# Nanobody design review: an ACT domain-containing protein

The starting design is a 118-residue nanobody (VHH) that the model cannot place with confidence on its target, an ACT domain-containing protein from a Rhodospirillaceae bacterium. All structures here are computed, and the effects on binding are estimates that no experiment has tested.

Target sequence: MSADFHRPQPSSGHNKPTTYDFVVYAEATPDVMPRVLDQFAKRSLVSTRWYSASVDGFAPQLQIDVRVSGVDEHQACHIARCLERLVHVQEVATARG

Starting design: QVQLVEYGGGSVQAGGYLRLSCVASGSIYSIFWMGWYRQAPGKERELVASIIGHRRPEYADSVKGRFTISRDNAKNTVYLQMNSLKPEDTAVYYCAARLMGESSPLYWGQGTQVTVSS

This is the structural model for those sequences.
């Protein structure tokens, strides 16, 4: 608190940014990336990071990482369930950032 | 960091069974993908079995119906049950994992020897 000369110090635990990482494992098809990204775009969520890469597997697979801020746990779980239902999506996990 | 330690290797006669386990440390975040590789002397390391989350196990054709991968998230452990073992299964078996939310290379265990004799 004494280190912040010009602003009041917020409560530490309650003011942490609500950031979630979504990790999507999917078959490597041309349409899976647009479908995954649409789940965030249609909710007016702007990701702060996108990443995808081929991953080890017996068939061509992608790992698709999406980081978003401004979602709570209930919304993150809902988005994860919607992602799990997409064609070619094999599994989804979430982690709070 | 993640550390992986394999257990359960050994010598067995053809037709026998072994169960490998791989214990992960680093439980403060989820390890989402885990797999078993094997490497026989003079050969390239090959993927044998993998698991994503709690479902969708996948297997190399050479082990389908004989090997089963499973996962216990409470113990951060993945298992490989190897039944109907053949001399061709002789190899060093390695556990591998990929962390959720990162693009880093796979984490590897040190390996455990499996020897199947006729």
């Amino acid at each position: 608190m004494s280190a912040d000369f010009h602003r009041p110090q917020p409560s530490s635990g309650h003011n942490k940014p609500t950031t979630y990482d979504f990790v999507v494992y999917a078959e490597a098809t041309p349409d899976v990336m647009p479908r995954v990204l649409d789940q965030f775009a249609k909710r007016s969520l702007v990701s702060t990071r996108w990443y995808s890469a081929s991953v080890d597997g017996f068939a061509p697979q992608l790992q698709i990482d999406v980081r978003v801020s401004g979602v709570d746990e209930h919304q993150a779980c809902h988005i994860a369930r919607c992602l799990e239902r997409l064609v070619h999506v094999q599994e989804v996990a979430t982690a709070r950032g | 960091q993640v550390q992986l330690v394999e257990y359960g290797g050994g010598s067995v006669q053809a037709g026998g069974y072994l169960r490998l386990s791989c214990v992960a440390s680093g439980s403060i975040y989820s390890i989402f993908w885990m797999g078993w590789y094997r490497q026989a002397p003079g050969k390239e390391r090959e993927l044998v079995a993998s698991i994503i989350g709690h479902r969708r196990p996948e297997y190399a054709d050479s082990v389908k119906g004989r090997f089963t991968i499973s996962r216990d998230n409470a113990k951060n452990t993945v298992y490989l049950q190897m039944n109907s073992l053949k001399p061709e299964d002789t190899a060093v078996y390695y556990c591998a994992a990929r962390l959720m939310g990162e693009s880093s290379p796979l984490y590897w265990g040190q390996g455990t020897q499996v020897t199947v004799s006729s």

Residues are numbered sequentially along each chain, without an antibody numbering scheme. Replacements are always in the binder, and each step is compared with the baseline, the best design up to that point.

## The CDR loops and the target's strands

Step 1 changes Ser30 to Arg in CDR1, and Met100 to Ile and Ser103 to Pro in CDR3. Owing to these replacements, the complex is predicted to strengthen, and the variant becomes the baseline. The binder now has a defined pose. Arg30 forms a salt bridge with target Asp21, hydrogen-bonds to the backbone of target Arg96 and rests against target Ala95, although it lies near the like charge of target Arg67.

Ile100 lies across target His6, Asp21, Val23 and Ala93 through Ala95, while Pro103 sits against target Tyr51 and Asp65. A branched hydrocarbon suits the small side chains of that strand surface, and proline may stiffen CDR3, but this step cannot apportion the credit.

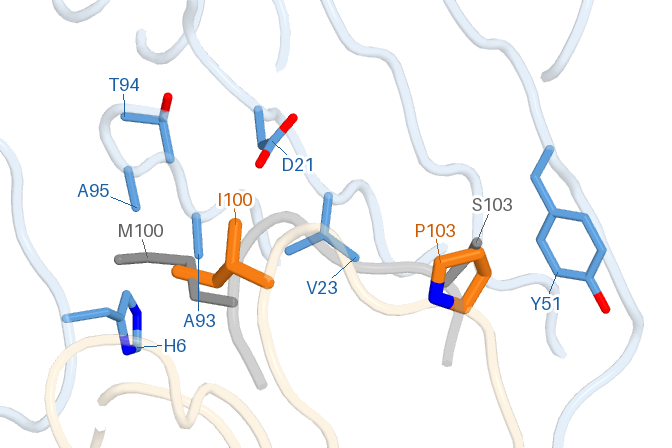
Met100 to Ile and Ser103 to Pro near target Val23, Tyr51 and Ala93 through Ala95, with the old binder laid onto the new pose, old side chains gray, new ones orange and target residues blue. Here and below, any dashes link polar atoms that lie close in one sampled model; the text counts only contacts that most of the models share.

Step 2, Phe32 to Trp in CDR1, is a predicted improvement on the baseline and is carried forward. Phenylalanine touches target His6, Val23 and Gln63; tryptophan keeps the latter two and trades His6 for Tyr25. The broader indole ring probably covers this partly aromatic patch better, even though binder Ile31 loses target Phe5 and binder Ile100 loses target Val23.

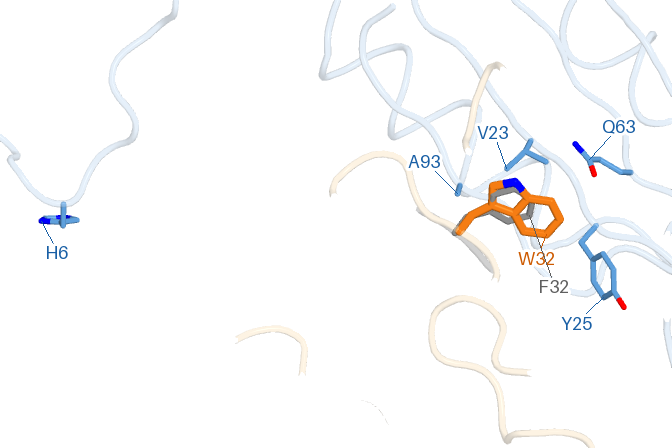
Phe32 to Trp beside target His6, Val23, Tyr25 and Gln63.

Step 3 changes Ser50 to Met and Arg55 to Gln in CDR2, and Pro103 to Trp. Once these are made, the modeled interaction is undermined, so the baseline stands. Met50 reaches target Gly57 and Phe58, where serine only grazes Phe58. Gln55 keeps arginine's contact with target Gln90 and adds hydrogen bonds to that residue's backbone and to target Glu91. Trp103 stays on target Tyr51 but exchanges Asp65 for Arg49, and the pose shifts. These contacts look reasonable and do not explain the decline.

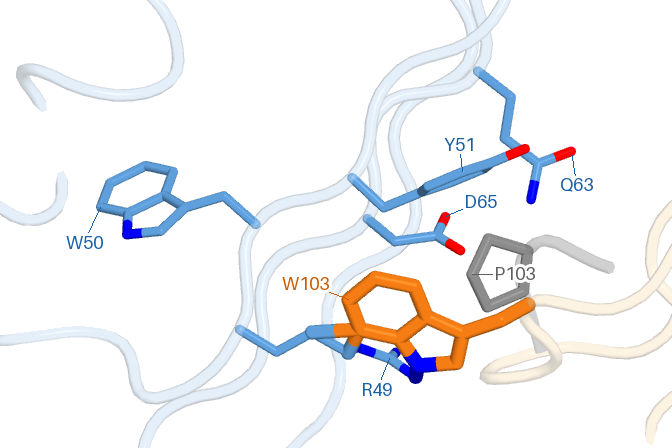
Pro103 to Trp near target Arg49, Tyr51 and Asp65.

Step 4 changes Arg30 to Lys, Gly53 to Ser in CDR2, and Pro103 to Phe. The predicted hold on the target is much looser, and all three are dropped. Lys30 keeps the positive charge but loses the salt bridge to target Asp21 and the bond to the target's Arg96 backbone. Ser53 finds no lasting partner, where glycine brushes target Glu91. Phe103 adds target Ala53 and Gln63 to proline's contacts. Losing arginine's long, multiply bonding side chain is a plausible cause, but it is not isolated.

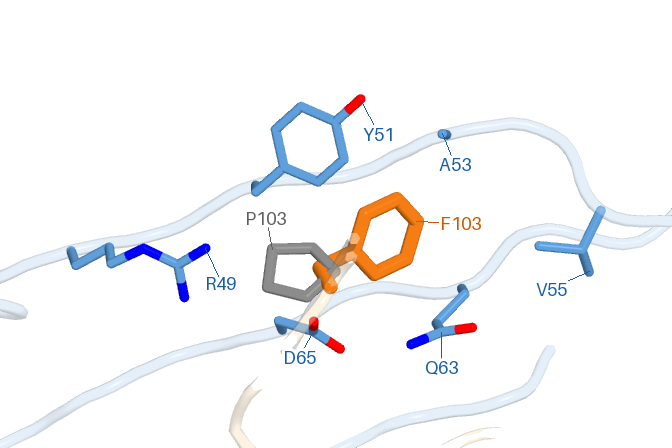
Pro103 to Phe among target Tyr51, Ala53, Gln63 and Asp65.

## CDR2 beside target Tyr25 and Glu91

In step 5, owing to the replacement of Ile52 with Val, the complex is expected to strengthen, and this becomes the baseline. Both side chains lie against target Tyr25 and Glu91. With one carbon fewer, however, the pose shifts and binder Arg55 also reaches Tyr25. The smaller residue may let CDR2 settle more comfortably against that ring.

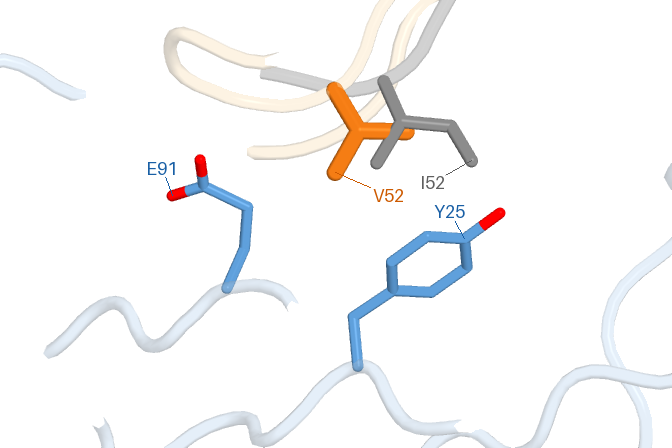
Ile52 to Val next to target Tyr25 and Glu91.

Step 6, Gly53 to Thr, is a predicted regression from the baseline and is set aside. In place of glycine's faint contact with target Glu91, threonine meets Ala3 and His6 in the target's N-terminal segment and hydrogen-bonds to His6. Binder Arg55 meanwhile leaves target Tyr25, which suggests that the added bulk disturbs the seating of CDR2.

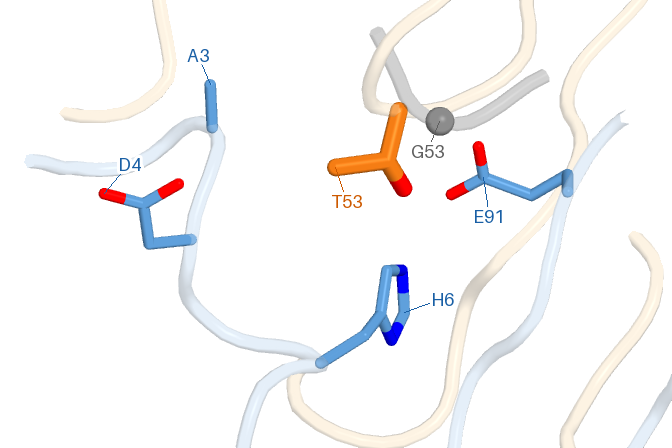
Gly53 to Thr near target Ala3, His6 and Glu91.

## Side chains along CDR1 and CDR3

Step 7 returns Trp32 to Phe. Once this is done, the computed interaction is severely undermined, and tryptophan stays. The smaller ring keeps target Val23 and Tyr25 but loses Gln63. Binder Arg55 comes off target Tyr25, and binder Arg30 approaches the like-charged target Arg67. A new backbone hydrogen bond from binder Gly101 to target Asp65 does not compensate. As in step 2, the larger ring appears to fit better.

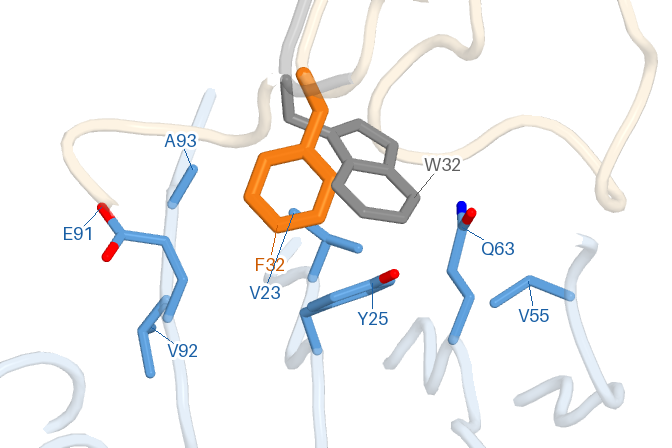
Trp32 to Phe beside target Val23, Tyr25 and Gln63.

Step 8 changes Ser104 to Gly in CDR3. The predicted hold is neither appreciably tighter nor looser, so the baseline keeps serine. Serine only skims target Tyr51 and glycine makes no stable contact, so this side chain seems to contribute little.

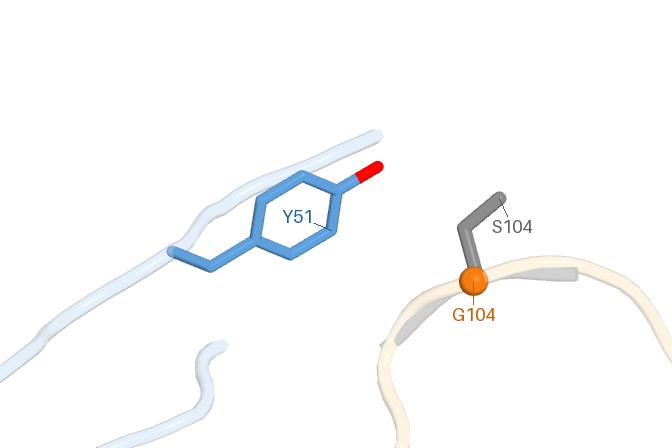
Ser104 to Gly near target Tyr51.

In step 9, owing to the replacement of Trp33 with Ile in CDR1, the complex is predicted to weaken sharply, and the change is discarded. Tryptophan rests on target Val55, whereas the isoleucine variant cannot be placed reliably. That contact alone hardly accounts for so large an effect; the indole may also support the shape of the binder's loops.

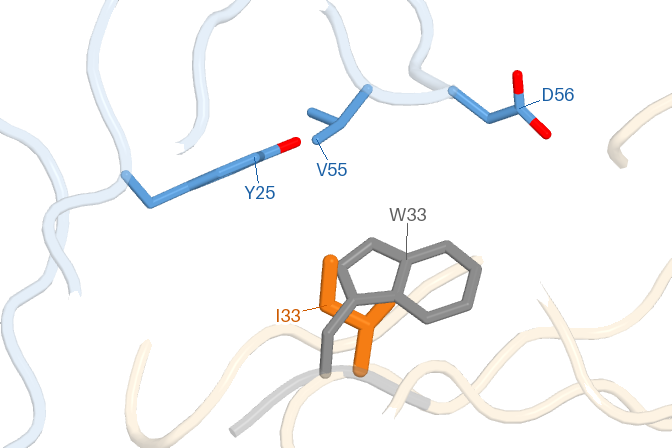
Trp33 to Ile near target Tyr25, Val55 and Asp56.

Step 10, Tyr29 to Ser in CDR1, brings essentially no predicted change from the baseline and is not adopted. Tyrosine's contact with target Gln9 disappears, serine makes none that persists, and binder Tyr37 gains packing against target Asp56. The ring's contact with this target loop appears dispensable.

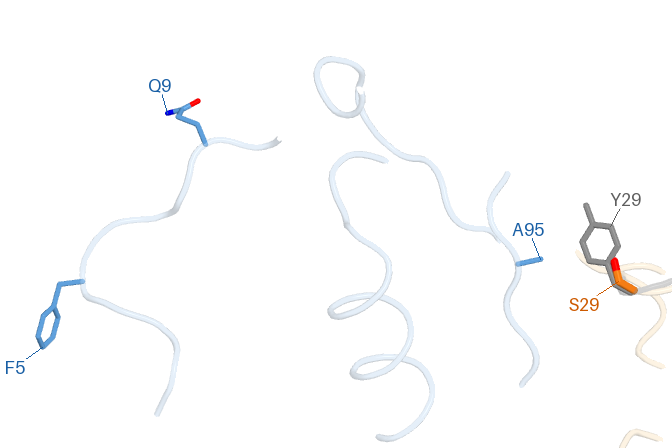
Tyr29 to Ser near target Phe5, Gln9 and Ala95.

Step 11 changes Trp32 to Tyr. Once it is made, the modeled interaction is undermined, and tryptophan is retained. Tyrosine touches the same target residues, Val23, Tyr25 and Gln63, and adds a hydrogen bond to Gln63. Binder Arg55 and Arg98 gain bonds to the target backbone, and binder Trp33 reaches target Tyr25. However, binder Leu47, Arg55 and Ala60 lose their packing on target Asp56, Tyr25 and Phe58, respectively. With the phenylalanine result, this suggests that the indole's size and shape matter more than an extra polar bond.

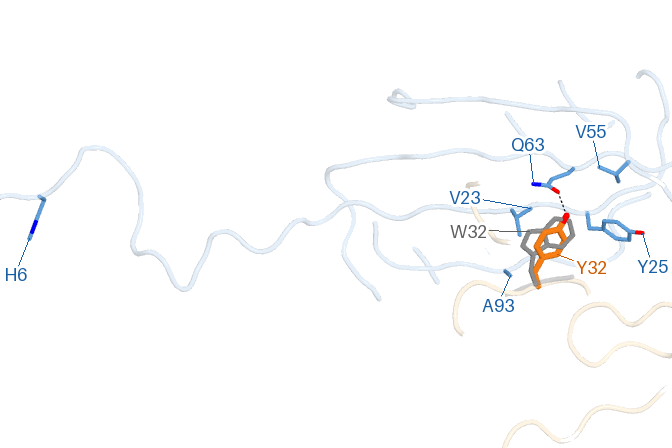
Trp32 to Tyr beside target Val23, Tyr25 and Gln63.

Step 12 returns Pro103 to Ser. The expected hold on the target is far looser, so proline remains. In the current baseline it sits against target Arg49 and Tyr51; with serine, the model finds no dependable pose. This isolates one replacement from step 1. Proline probably supplies both a compact nonpolar face and a restrained backbone, which would also fit the declines in the combined steps carrying Trp or Phe here.

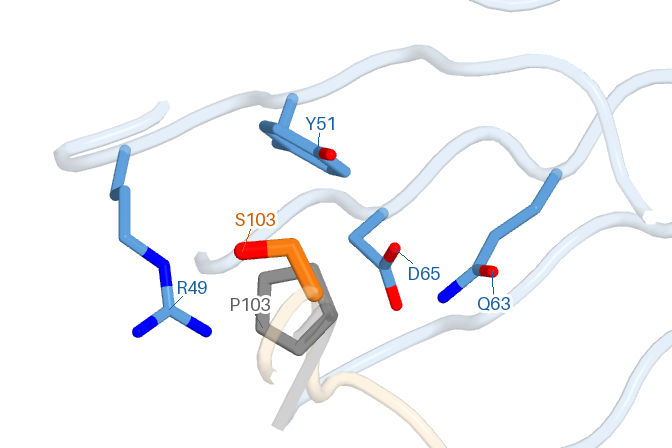
Pro103 to Ser near target Arg49 and Tyr51, with the variant laid onto the earlier design's pose.

## CDR2 and its surroundings

In step 13, with Tyr59 changed to Ala in CDR2, the complex is predicted to stay much as before, and the baseline is unchanged. Either residue makes only glancing contact with target Phe58, so the tyrosine ring seems to add little.

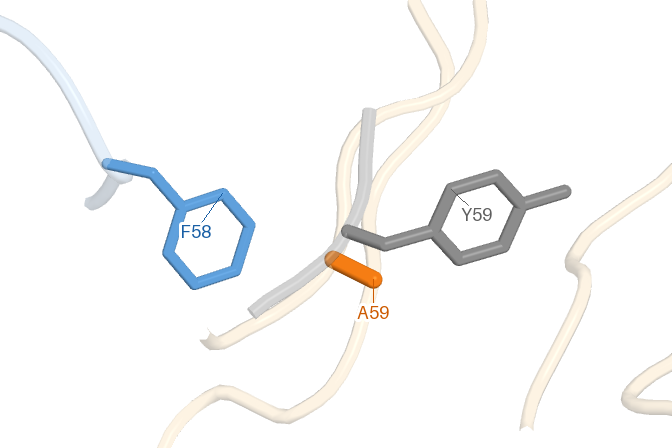
Tyr59 to Ala near target Phe58.

Step 14, His54 to Asp in CDR2, is a large predicted regression and is not kept. Histidine makes a backbone hydrogen bond to target Glu91, while aspartate merely brushes Glu91 and target Arg7. The pose shifts: binder Arg30 loses its bond to the target's Arg96 backbone, and binder Ile100 leaves target Ala93 and Thr94. New contacts from binder Trp32 to target Ala93 and binder Arg55 to target Gln90 do not make up for this. Repulsion between the new carboxylate and Glu91 is a likely contributor.

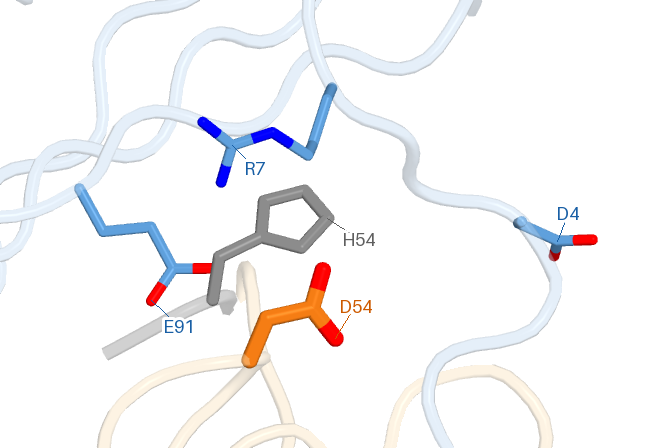
His54 to Asp near target Asp4, Arg7 and Glu91.

Step 15 changes Gly53 to Thr, Arg56 to Tyr in CDR2, and Ser104 to Gly. Once these are made, the computed interaction is undermined, and none is carried forward. Thr53 meets target Asp4 and His6, again hydrogen-bonding to His6, and binder Arg55 again loses target Tyr25. Neither residue at binder position 56 engages the target steadily, nor does Gly104. Given steps 6 and 8, threonine is the likeliest cause.

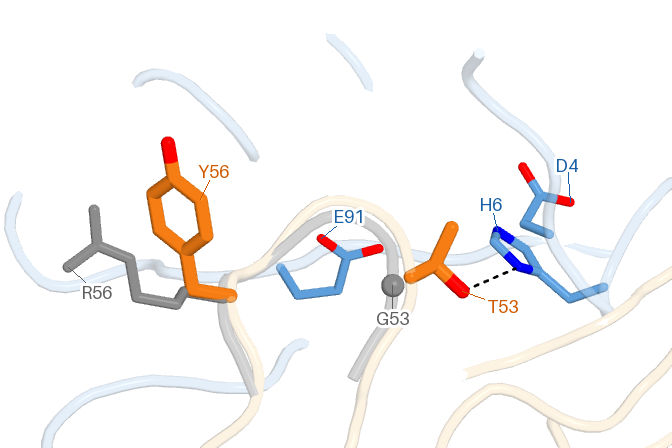
Gly53 to Thr and Arg56 to Tyr, with target Asp4, His6 and Glu91.

Step 16 changes Gly53 to Val. The predicted hold is looser, and glycine stays. Valine leans on target Asp4 and His6, while binder Tyr29 gains a backbone hydrogen bond with His6 and binder His54 bonds to Asp4. Once more, binder Arg55 parts from target Tyr25. Polar and nonpolar branched residues thus behave alike, pointing to bulk or lost backbone freedom as the problem.

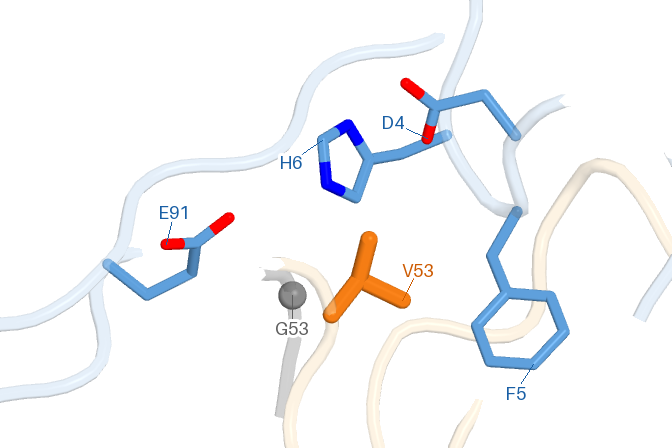
Gly53 to Val near target Asp4, His6 and Glu91.

Step 17 changes Arg30 to Asn, Val52 to Ile and, in CDR2, Glu58 to Gln. Owing to these replacements, the complex is predicted to weaken greatly, and the baseline stands. No reliable pose remains to compare with the old contacts: Arg30 with target Asp21 and Arg96, Val52 with target Tyr25 and Glu91, and Glu58 with target Phe58. Neutral asparagine cannot form the salt bridge, and isoleucine reverses step 5, but their separate shares are unknown.

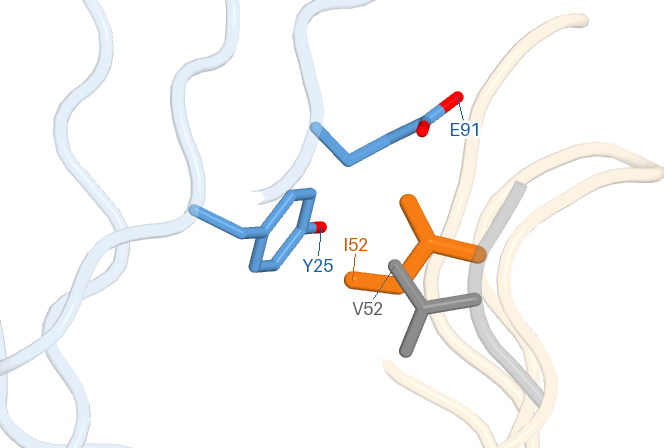
Val52 to Ile next to target Tyr25 and Glu91.

## The whole interface

The best design is the one reached in step 5, carrying Ser30 to Arg, Phe32 to Trp, Ile52 to Val, Met100 to Ile and Ser103 to Pro. It is predicted to bind far better than the start, with a confidently modeled interface.

Final design: QVQLVEYGGGSVQAGGYLRLSCVASGSIYRIWWMGWYRQAPGKERELVASIVGHRRPEYADSVKGRFTISRDNAKNTVYLQMNSLKPEDTAVYYCAARLIGEPSPLYWGQGTQVTVSS

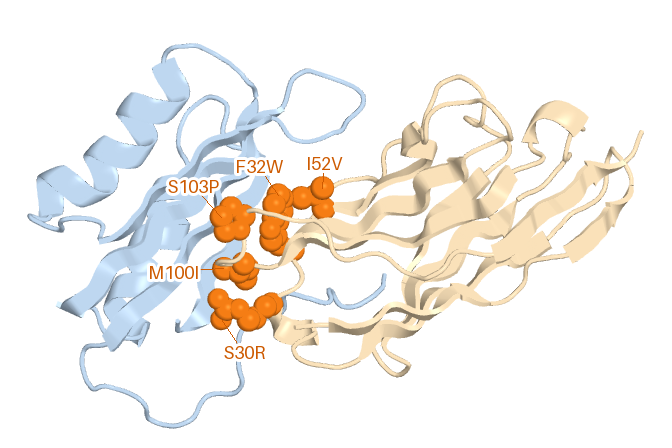
The final complex, with the target pale blue, the binder pale orange and the side chains that differ from the start as orange spheres.

The predictions favor a binder that covers the target's strands with closely fitted side chains. Single replacements give the clearest support to Trp32 over target Val23, Tyr25 and Gln63, Trp33 on target Val55, and Pro103 against target Arg49 and Tyr51. Arg30, paired with target Asp21, and the branched Ile100, over target Ala93 through Ala95, also look suitable, though neither is varied alone.

In CDR2, they favor a compact Val52, a Gly53 and His54 beside target Glu91, leaving binder Arg55 against target Tyr25. The framework contributes modeled contacts that no replacement probes: binder Tyr37, Leu47 and Ala60 meet the target loop from Asp56 to Phe58, binder Arg71 forms a salt bridge with target Asp4, and binder Val78 touches target Phe5. Binder positions 29, 59 and 104 tolerate the smaller residues tried.

The models argue against smaller rings at binder position 32, isoleucine at 33, branched side chains at 53, aspartate at 54 and serine at 103. They also caution against trading established packing for new hydrogen bonds, since several variants gain such bonds and are still predicted to bind less well.